Side-chain replacements in an antibody against a Nocardia RES domain-containing protein

The target, a RES domain-containing protein from Nocardia: MSFRALGFLRTEMSHLHQEWDAAQIRCLARRLGYTLSETAAFGDRTDNPVQFLIGAAITHDAEAVIVPSLEHFPDGIVPAELVQVTDVITVRPERTYARRPLGEPRGAGDAN

The starting antibody Fv: VH: QVQLQESGPGLVKPSETLSLTCTVSGFLRDAFRIHWVRQAPGKGLEWLGVIRSDESTNYNTPFTSRLTISVDTSKNQFSLKLSSVTAADTAVYYCARERVASLSHWGQGTLVTVSS VL: EIVLTQSPDFQSVTPKEKVTITCRASQSVGNNVHWYQQKPDQSPKLLIKHTSALQSGIPSRFSGSGSGTDFTLTINSLEAEDAATYYCQQLTQEPPTFGQGTKLEIK

The predicted pose of the binder on its target:
């Protein structure tokens, strides 16, 4: 059995730390028991990375998307449309934003 | 591979509590959503509820007063209890694991008959 | 709550024919309709997730399409083993709901 995850980072947010951020994503995935399918690193030319992540999560059966921090997302917040289909996990701080369908009450363990 | 197996008594008397267990192999404690779904003989699928990794639950409205879903993470076991059963609760009961907002893995189901 | 209405309720079909089953949602569910196959005395099996994504191990004769409120499951060359009941489902809005089912029989 594999519990799959995707890594995601924006190169302009990681800047000189991109290899460190990618390694942190891999370490966290392993510690949490995920098989990391890939880490998508996007430059500032990438249009709509959230829609790519949704499609990739569906294609790879990824249960989580792991990012260095929320600032890697547009607007710096957890995208509502992404978290409807997969968990979102940040490295700094280490937090889990659990998948949440519309109309479902938030659970107590949404973050570490 | 995630595998699910339901177990419990096949026969329950009216007014008593139906109690089922779902054993899950390959379980990942920090990333689960486990659903219970039932199917009356010859009928369609009916969603009962879900339990999440923080142990919070959500139940289908008709069952909120009678249904309890819980987990024992030390045994990788999920439980369903349905109190005050009647013949209308006769069904095959399934547990299912959610991945990417779809029910990707199902147990084989267990028939529970409510009869005197 | 979102009601999913399938059509037809029942269809008797000849092998090798193309079969189309529809699912209509009472309000938009985006691309988040899933299709399950259930053979007699078996648990449901996920065929297609998120409208059109084929689940691993499912034959390519199965496909799905649609968006918003109108969704279709297609079997392009029906085989005898495809005799089953098919359910659509949504899980992104509470409560999760299933269509009433479409039973396919082979002539």

Residues are numbered sequentially along each chain, not by an antibody convention. The site included an N-terminal patch around target Phe3, a hydrophobic surface at Ile58 and Val85 bordered by acidic Asp61 and Glu63, and a loop running from Arg99 through Pro105. The heavy-chain CDR-H3 reached all three regions, while the light chain met Ile58, Asp61 and the loop. All structures and binding effects were predicted by computation, and none was measured. Each candidate was built on and compared with the baseline, the best design up to that point.

1. Heavy-chain Leu28Gly was paired with light-chain Thr92Tyr. The leucine, in CDR-H1, had rested against target Phe3, Gly33 and Tyr34, and the threonine, in CDR-L3, had shared a backbone hydrogen bond with target Leu102. Predicted affinity was essentially unchanged, and the baseline stayed. The glycine only grazed Phe3, while the tyrosine kept the backbone bond and added packing against Leu102. Either the loss and gain offset each other or neither mattered much.

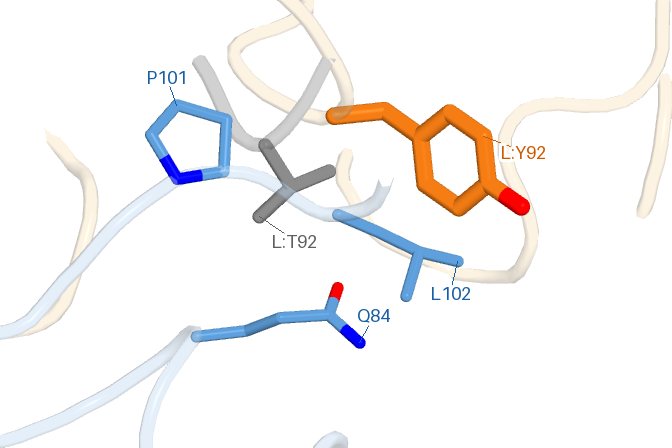
Light-chain Thr92Tyr near target Gln84, Pro101 and Leu102, with the old side chain gray, the new one orange and the target residues blue. Only one of the repeated predictions is pictured each time, with dashes for its possible hydrogen bonds; the description keeps to bonds found in a majority of the models.

2. This candidate combined heavy-chain Leu28Val, Ser56Gln and Ala101Tyr. Leu28 had covered the target's Phe3 patch, Ser56 in CDR-H2 had no stable partner, and Ala101 in CDR-H3 had lain against target Arg99. Predicted affinity fell sharply, and no reliable complex could be modelled. Crowding from a large ring in place of a methyl group is plausible, although that replacement was not tested alone.

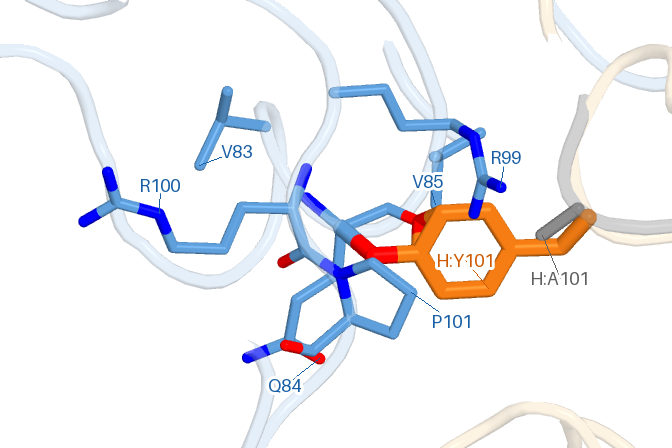
Heavy-chain Ala101Tyr with target Gln84, Val85, Arg99 and their neighbours.

3. Heavy-chain Phe27Leu came with heavy-chain Val100Tyr. Phe27 had only brushed target Phe3, whereas Val100, in CDR-H3, had nestled among target Ile58, Asp61, Ala62 and Val85. The pair lowered predicted affinity. The binding geometry became uncertain, so it is only an inference that the space around the valine was too tight for tyrosine.

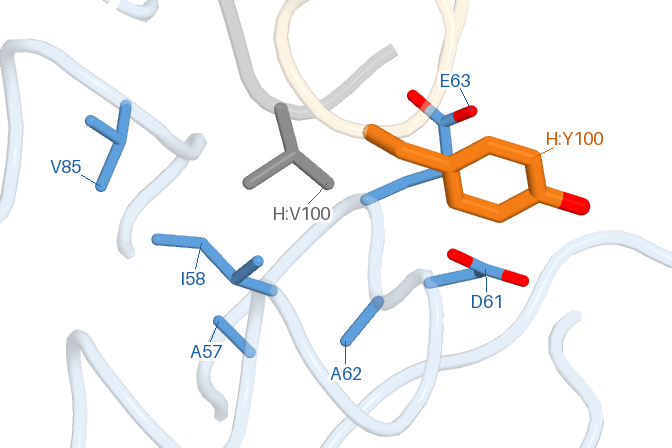
Heavy-chain Val100Tyr among target Ile58, Asp61, Ala62 and Val85.

4. The single replacement heavy-chain Arg97Gly changed a CDR-H3 residue that had packed against target Phe3 and formed a salt bridge with target Glu63. Predicted affinity fell, and the antibody could not be placed with confidence. Glycine offers neither charge nor side-chain packing and makes a loop more flexible, any of which could have contributed.

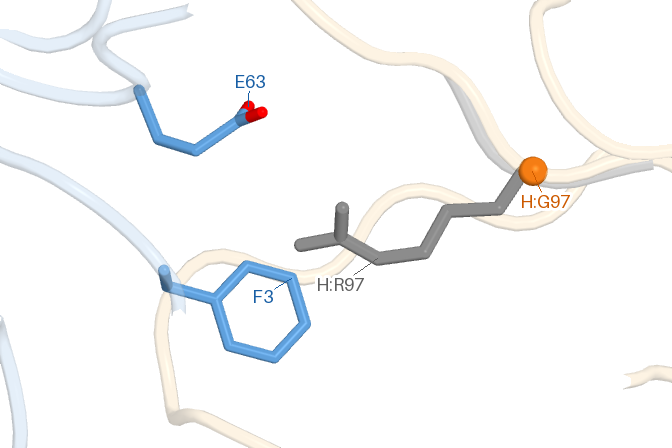
Heavy-chain Arg97Gly beside target Phe3 and Glu63.

5. Heavy-chain Arg33Leu was joined by light-chain Gln55His and Gln93Ile. Arg33, in CDR-H1, had lain along target Arg99 despite their like charges, hydrogen-bonded to its backbone and paired with target Glu104. Gln55 had skimmed target Asp61, and Gln93 had leaned on target Leu102. The result was a fall in predicted affinity, with no dependable structure. Leucine cannot reproduce the arginine's polar contacts, but the light-chain replacements may have shared responsibility.

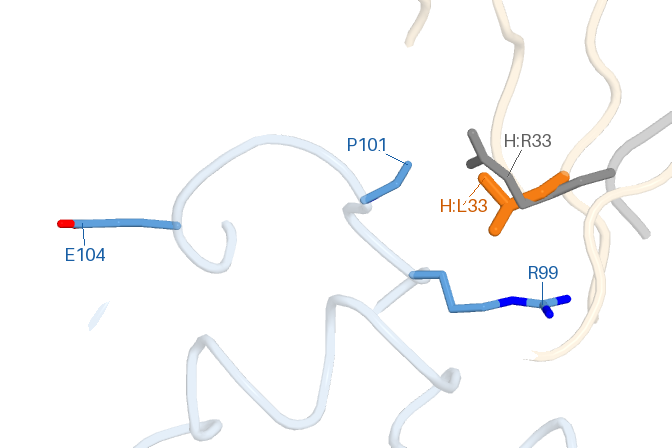
Heavy-chain Arg33Leu with target Arg99, Pro101 and Glu104.

6. Heavy-chain Glu98Asp in CDR-H3 accompanied light-chain Ala53Tyr in CDR-L2. The glutamate had packed against target Arg99 and formed a salt bridge with it, while the alanine had scarcely reached target Ile58. Predicted affinity rose, and both replacements entered the baseline. The shorter aspartate kept the salt bridge, and the tyrosine lay against Ile58, although some contacts elsewhere were lost. Either a better-placed charge or added hydrophobic cover could explain the gain.

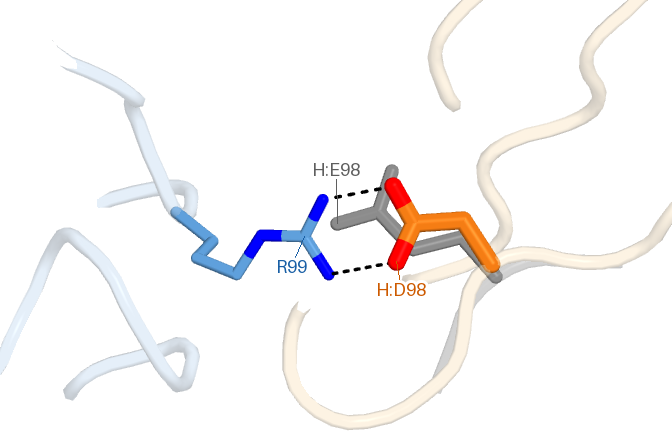
Heavy-chain Glu98Asp beside target Arg99.

7. Heavy-chain Arg29Tyr was combined with light-chain Lys49Arg. Arg29, in CDR-H1, had made no lasting contact. Lys49, a framework residue, had packed against target Ile58, hydrogen-bonded to its backbone and formed a salt bridge with target Asp61. A steep fall in predicted affinity followed, leaving the complex poorly defined. Arginine preserves the charge, but its broad, flat end may not have fitted where lysine did; an effect of the tyrosine cannot be excluded.

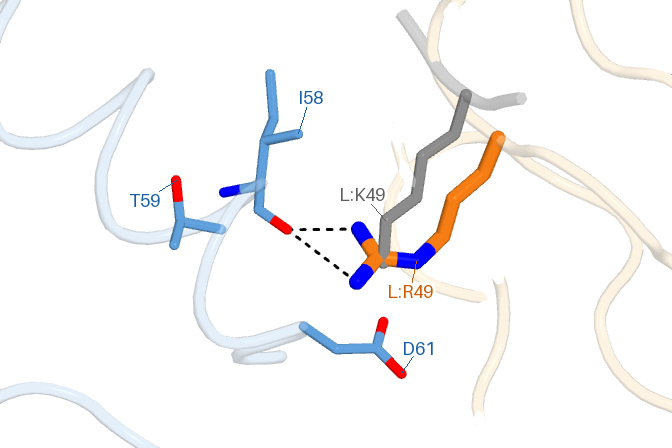
Light-chain Lys49Arg near target Ile58, Thr59 and Asp61.

8. Heavy-chain Arg33Ser and Asp98Ser altered two partners of target Arg99, the first having held its backbone and packed against it, the second having paired with its charge. Predicted affinity fell a long way. No trustworthy binding arrangement emerged, but short, neutral serines would probably have weakened both holds on the target loop.

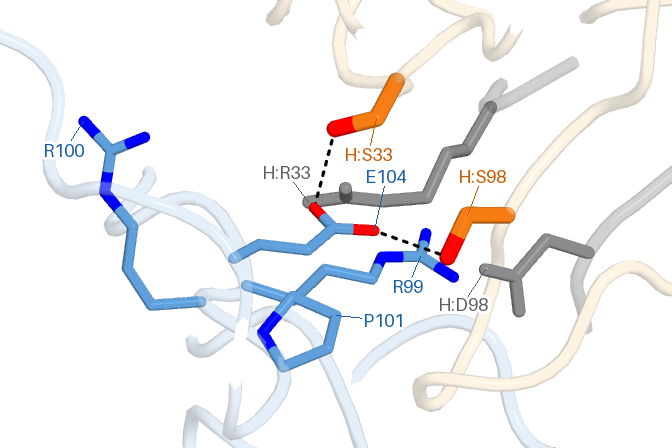
Heavy-chain Arg33Ser and Asp98Ser with target Arg99, Arg100, Pro101 and Glu104.

9. Next came heavy-chain Arg29Phe and Arg33Tyr. Arg29 had lacked a steady partner, while Arg33 had packed against target Arg99 and bonded to its backbone. Predicted affinity held about level, so neither was kept. The phenylalanine stayed unengaged, and the tyrosine preserved both contacts with Arg99 while hydrogen-bonding to target Asp87. This suggests that reach and hydrogen bonding mattered more than positive charge at heavy-chain position 33.

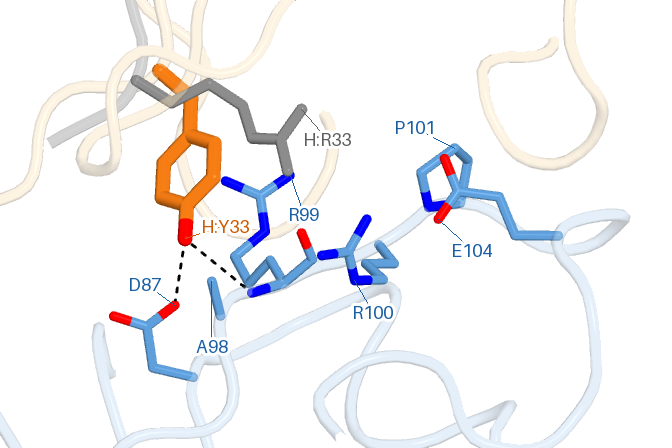
Heavy-chain Arg33Tyr near target Asp87, Arg99 and Glu104.

10. Heavy-chain Asp30Arg reversed the charge of a CDR-H1 residue that had no regular contact with the target. Predicted affinity rose, and this candidate became the baseline. The arginine reached target Leu32 and Tyr34. Elsewhere, heavy-chain Arg99 regained a hydrogen bond to the backbone of target Asp61, while heavy-chain Val100 lost its packing against target Ile58. With no new salt bridge, the benefit plausibly came from a longer side chain covering more surface.

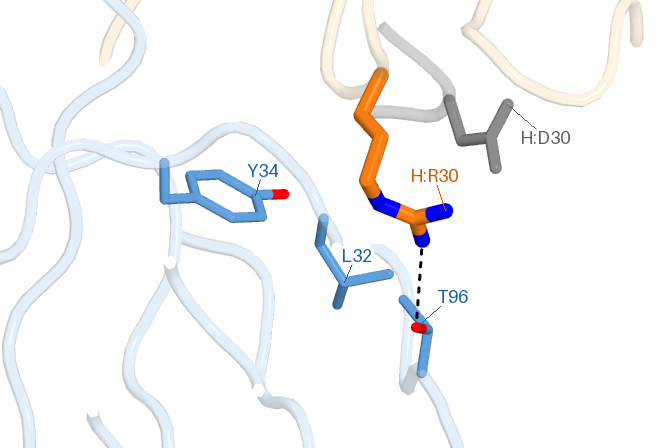
Heavy-chain Asp30Arg with target Leu32, Tyr34 and Thr96.

11. Heavy-chain Ser56Lys and Asp98Gln were made together. The serine had no persistent contact, and the aspartate had formed the salt bridge to target Arg99. Predicted affinity fell heavily, and the model settled on no clear complex. Glutamine can hydrogen-bond but carries no charge, so this result and candidate 8 both point to a need for the acid, though neither isolated it.

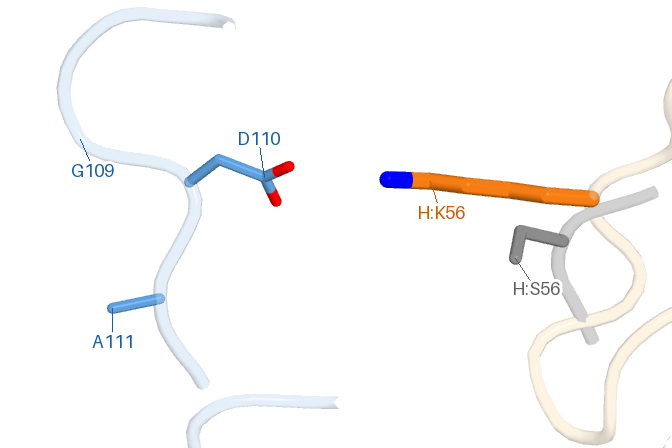
Heavy-chain Ser56Lys near target Gly109, Asp110 and Ala111.

12. Heavy-chain Arg97His replaced the arginine that had paired with target Glu63. Predicted affinity fell. The histidine hardly reached Glu63, and neighbouring contacts shifted, with heavy-chain Val100 trading target Val85 for Ile58. Histidine is shorter and mostly neutral, so, as with glycine here, the missing salt bridge was the likely cause.

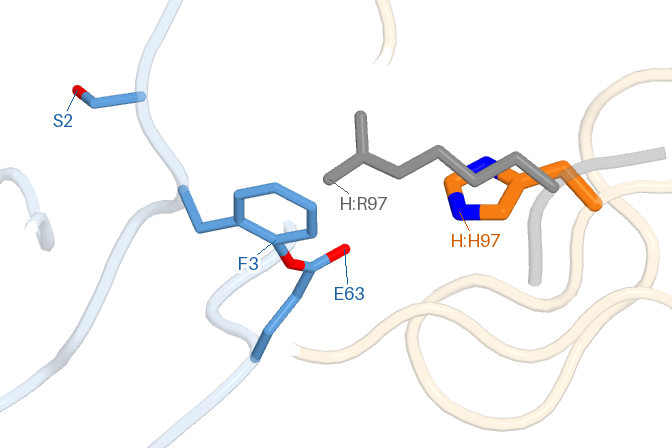
Heavy-chain Arg97His beside target Ser2, Phe3 and Glu63.

13. Heavy-chain Val100Phe was tested alone. In this baseline the valine had sat against target Asp61 and Val85. The fall in predicted affinity was large, and no credible bound structure was obtained. Together with the tyrosine in candidate 3, this suggests that the site had room for a compact hydrophobic group but not an aromatic ring.

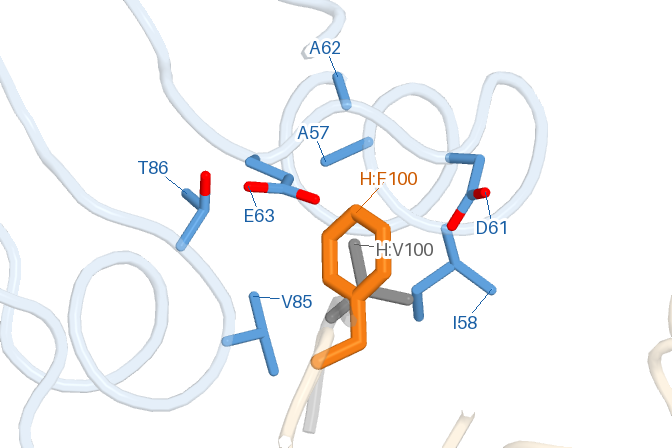
Heavy-chain Val100Phe among target Ile58, Asp61, Ala62 and Val85.

14. Heavy-chain Arg33Glu and Arg52Lys were combined with light-chain Glu94Asp. Arg33 had held target Arg99, Arg52 in CDR-H2 had by now no steady contact, and Glu94 in CDR-L3 had rested against target Glu104. Predicted affinity fell. Yet the new glutamate formed a salt bridge with target Arg99, the lysine met target Pro101, and the aspartate met target Leu102 and Gly103. These contacts do not readily explain the fall, though the hydrogen bond to the backbone of target Arg99 was gone.

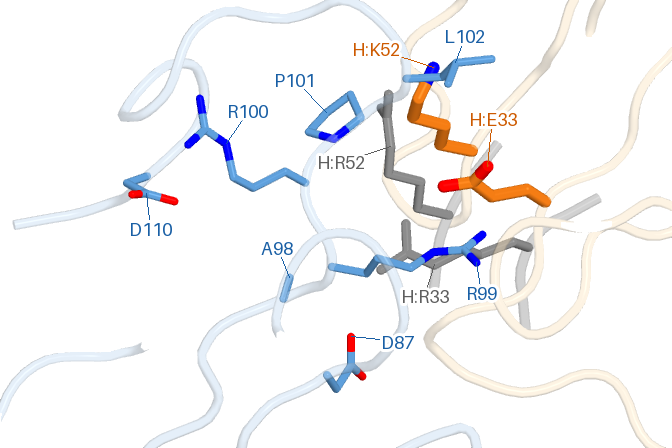
Heavy-chain Arg33Glu and Arg52Lys near target Asp87, Arg99, Arg100 and Pro101.

15. Heavy-chain Ala31Gly and Arg52Tyr came with light-chain Glu94Trp. Ala31 had lightly touched target Phe3, Glu63 and Asp87, Arg52 had been unengaged, and Glu94 had lain against target Glu104. Predicted affinity rose greatly, and all three passed into the baseline. The tryptophan spread across target Pro101, Gly103, Glu104 and Pro105, with a backbone hydrogen bond to Leu102. The tyrosine packed against target Arg100 and Glu104 and hydrogen-bonded to the latter, while the glycine made only glancing contacts. Heavy-chain Asp54 and Ser56 also engaged target Arg100, and heavy-chain Arg29 reached target Phe3. Aromatic faces suit proline rings and exposed backbone, so fuller coverage of the loop is a likely explanation, but no single replacement can be credited.

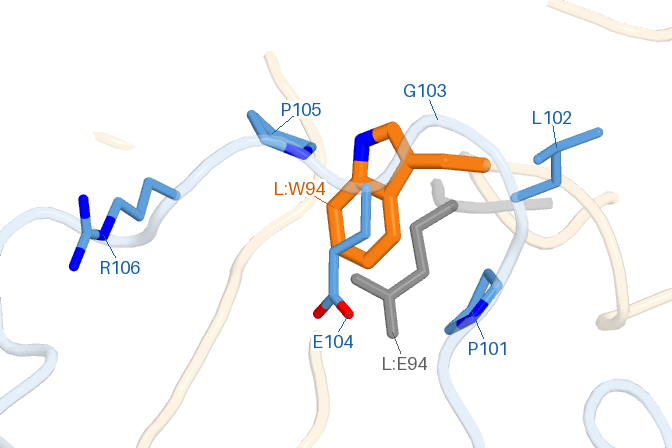
Light-chain Glu94Trp with target residues Pro101 through Arg106.

16. Heavy-chain Val50His and Ser56Asp were joined by light-chain Tyr53Leu. Val50 had just reached target Glu104, Ser56 had hydrogen-bonded to target Arg100, and Tyr53 had covered target Ile58. There was little change in predicted affinity, and the baseline stood. The histidine packed against target Pro101 and bonded to Glu104. The aspartate formed a salt bridge with Arg100 but approached the like charge of target Asp110, and the leucine barely met Ile58. Repulsion and lost packing may have cancelled the polar gains.

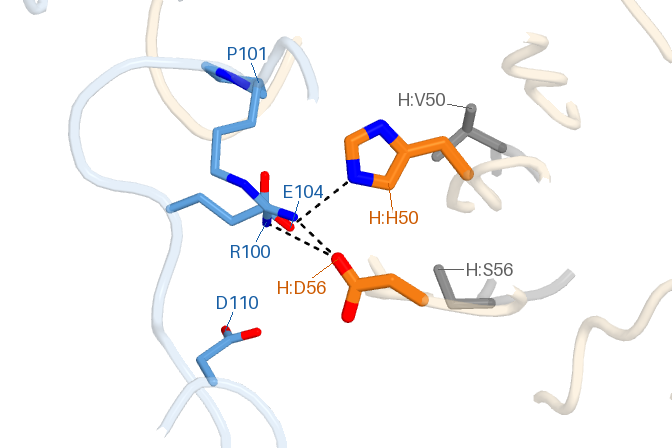
Heavy-chain Ser56Asp and Val50His with target Arg100, Pro101, Glu104 and Asp110.

17. Heavy-chain Leu28Ser and Arg29Phe were combined with light-chain Thr92Tyr. Leu28 had grazed target Met1 and Phe3, Arg29 had packed against target Phe3 and Gly33, and Thr92 had touched target Gln84 and bonded to the Leu102 backbone. Predicted affinity fell. The tyrosine kept those contacts and added packing on Leu102, but neither new heavy-chain residue engaged the target, and nearby packing on Met1 and Phe3 was lost. Arg29Phe had been tolerated in candidate 9, so it may have become costly only once the arginine had contacts to lose.

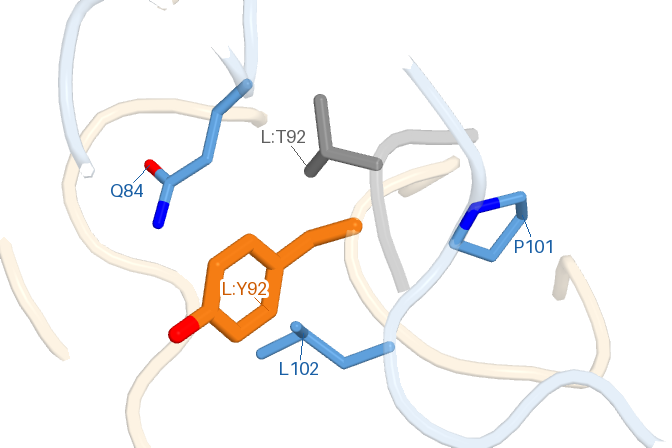
Light-chain Thr92Tyr beside target Gln84, Pro101 and Leu102.

The best design overall was candidate 15: VH: QVQLQESGPGLVKPSETLSLTCTVSGFLRRGFRIHWVRQAPGKGLEWLGVIYSDESTNYNTPFTSRLTISVDTSKNQFSLKLSSVTAADTAVYYCARDRVASLSHWGQGTLVTVSS VL: EIVLTQSPDFQSVTPKEKVTITCRASQSVGNNVHWYQQKPDQSPKLLIKHTSYLQSGIPSRFSGSGSGTDFTLTINSLEAEDAATYYCQQLTQWPPTFGQGTKLEIK

It carried heavy-chain Asp30Arg, Ala31Gly, Arg52Tyr and Glu98Asp, with light-chain Ala53Tyr and Glu94Trp. Its interface was modelled with confidence, and its predicted affinity was far above that of the start.

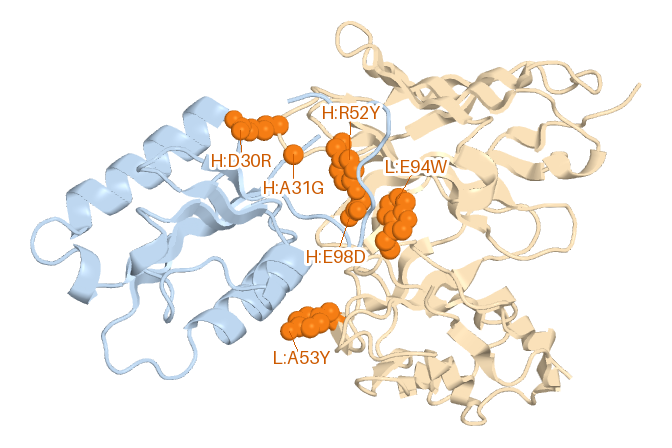
The whole final complex, with the target pale blue, the antibody pale orange and the side chains that differ from the start as orange spheres.

Against this target, the predictions favored a CDR-H3 with matched charges and compact packing: heavy-chain Arg97 for target Glu63, an acid at heavy-chain 98 for target Arg99, and heavy-chain Val100 for the surface around target Ile58 and Val85. Single replacements supported Arg97 and Val100, as well as the long side chain of heavy-chain Arg30 beside target Leu32.

On evidence from combined replacements, they also favored aromatic residues at heavy-chain 52 and light-chain 94 to cover the target loop, a long hydrogen-bonding side chain such as arginine or tyrosine at heavy-chain 33, and lysine at light-chain 49 beside target Ile58 and Asp61. They disfavored candidates that put rings at heavy-chain 100 or 101, neutralized heavy-chain 97 or 98, or broadly stripped contacts from target Met1 and Phe3. A new salt bridge was no guarantee of higher predicted affinity.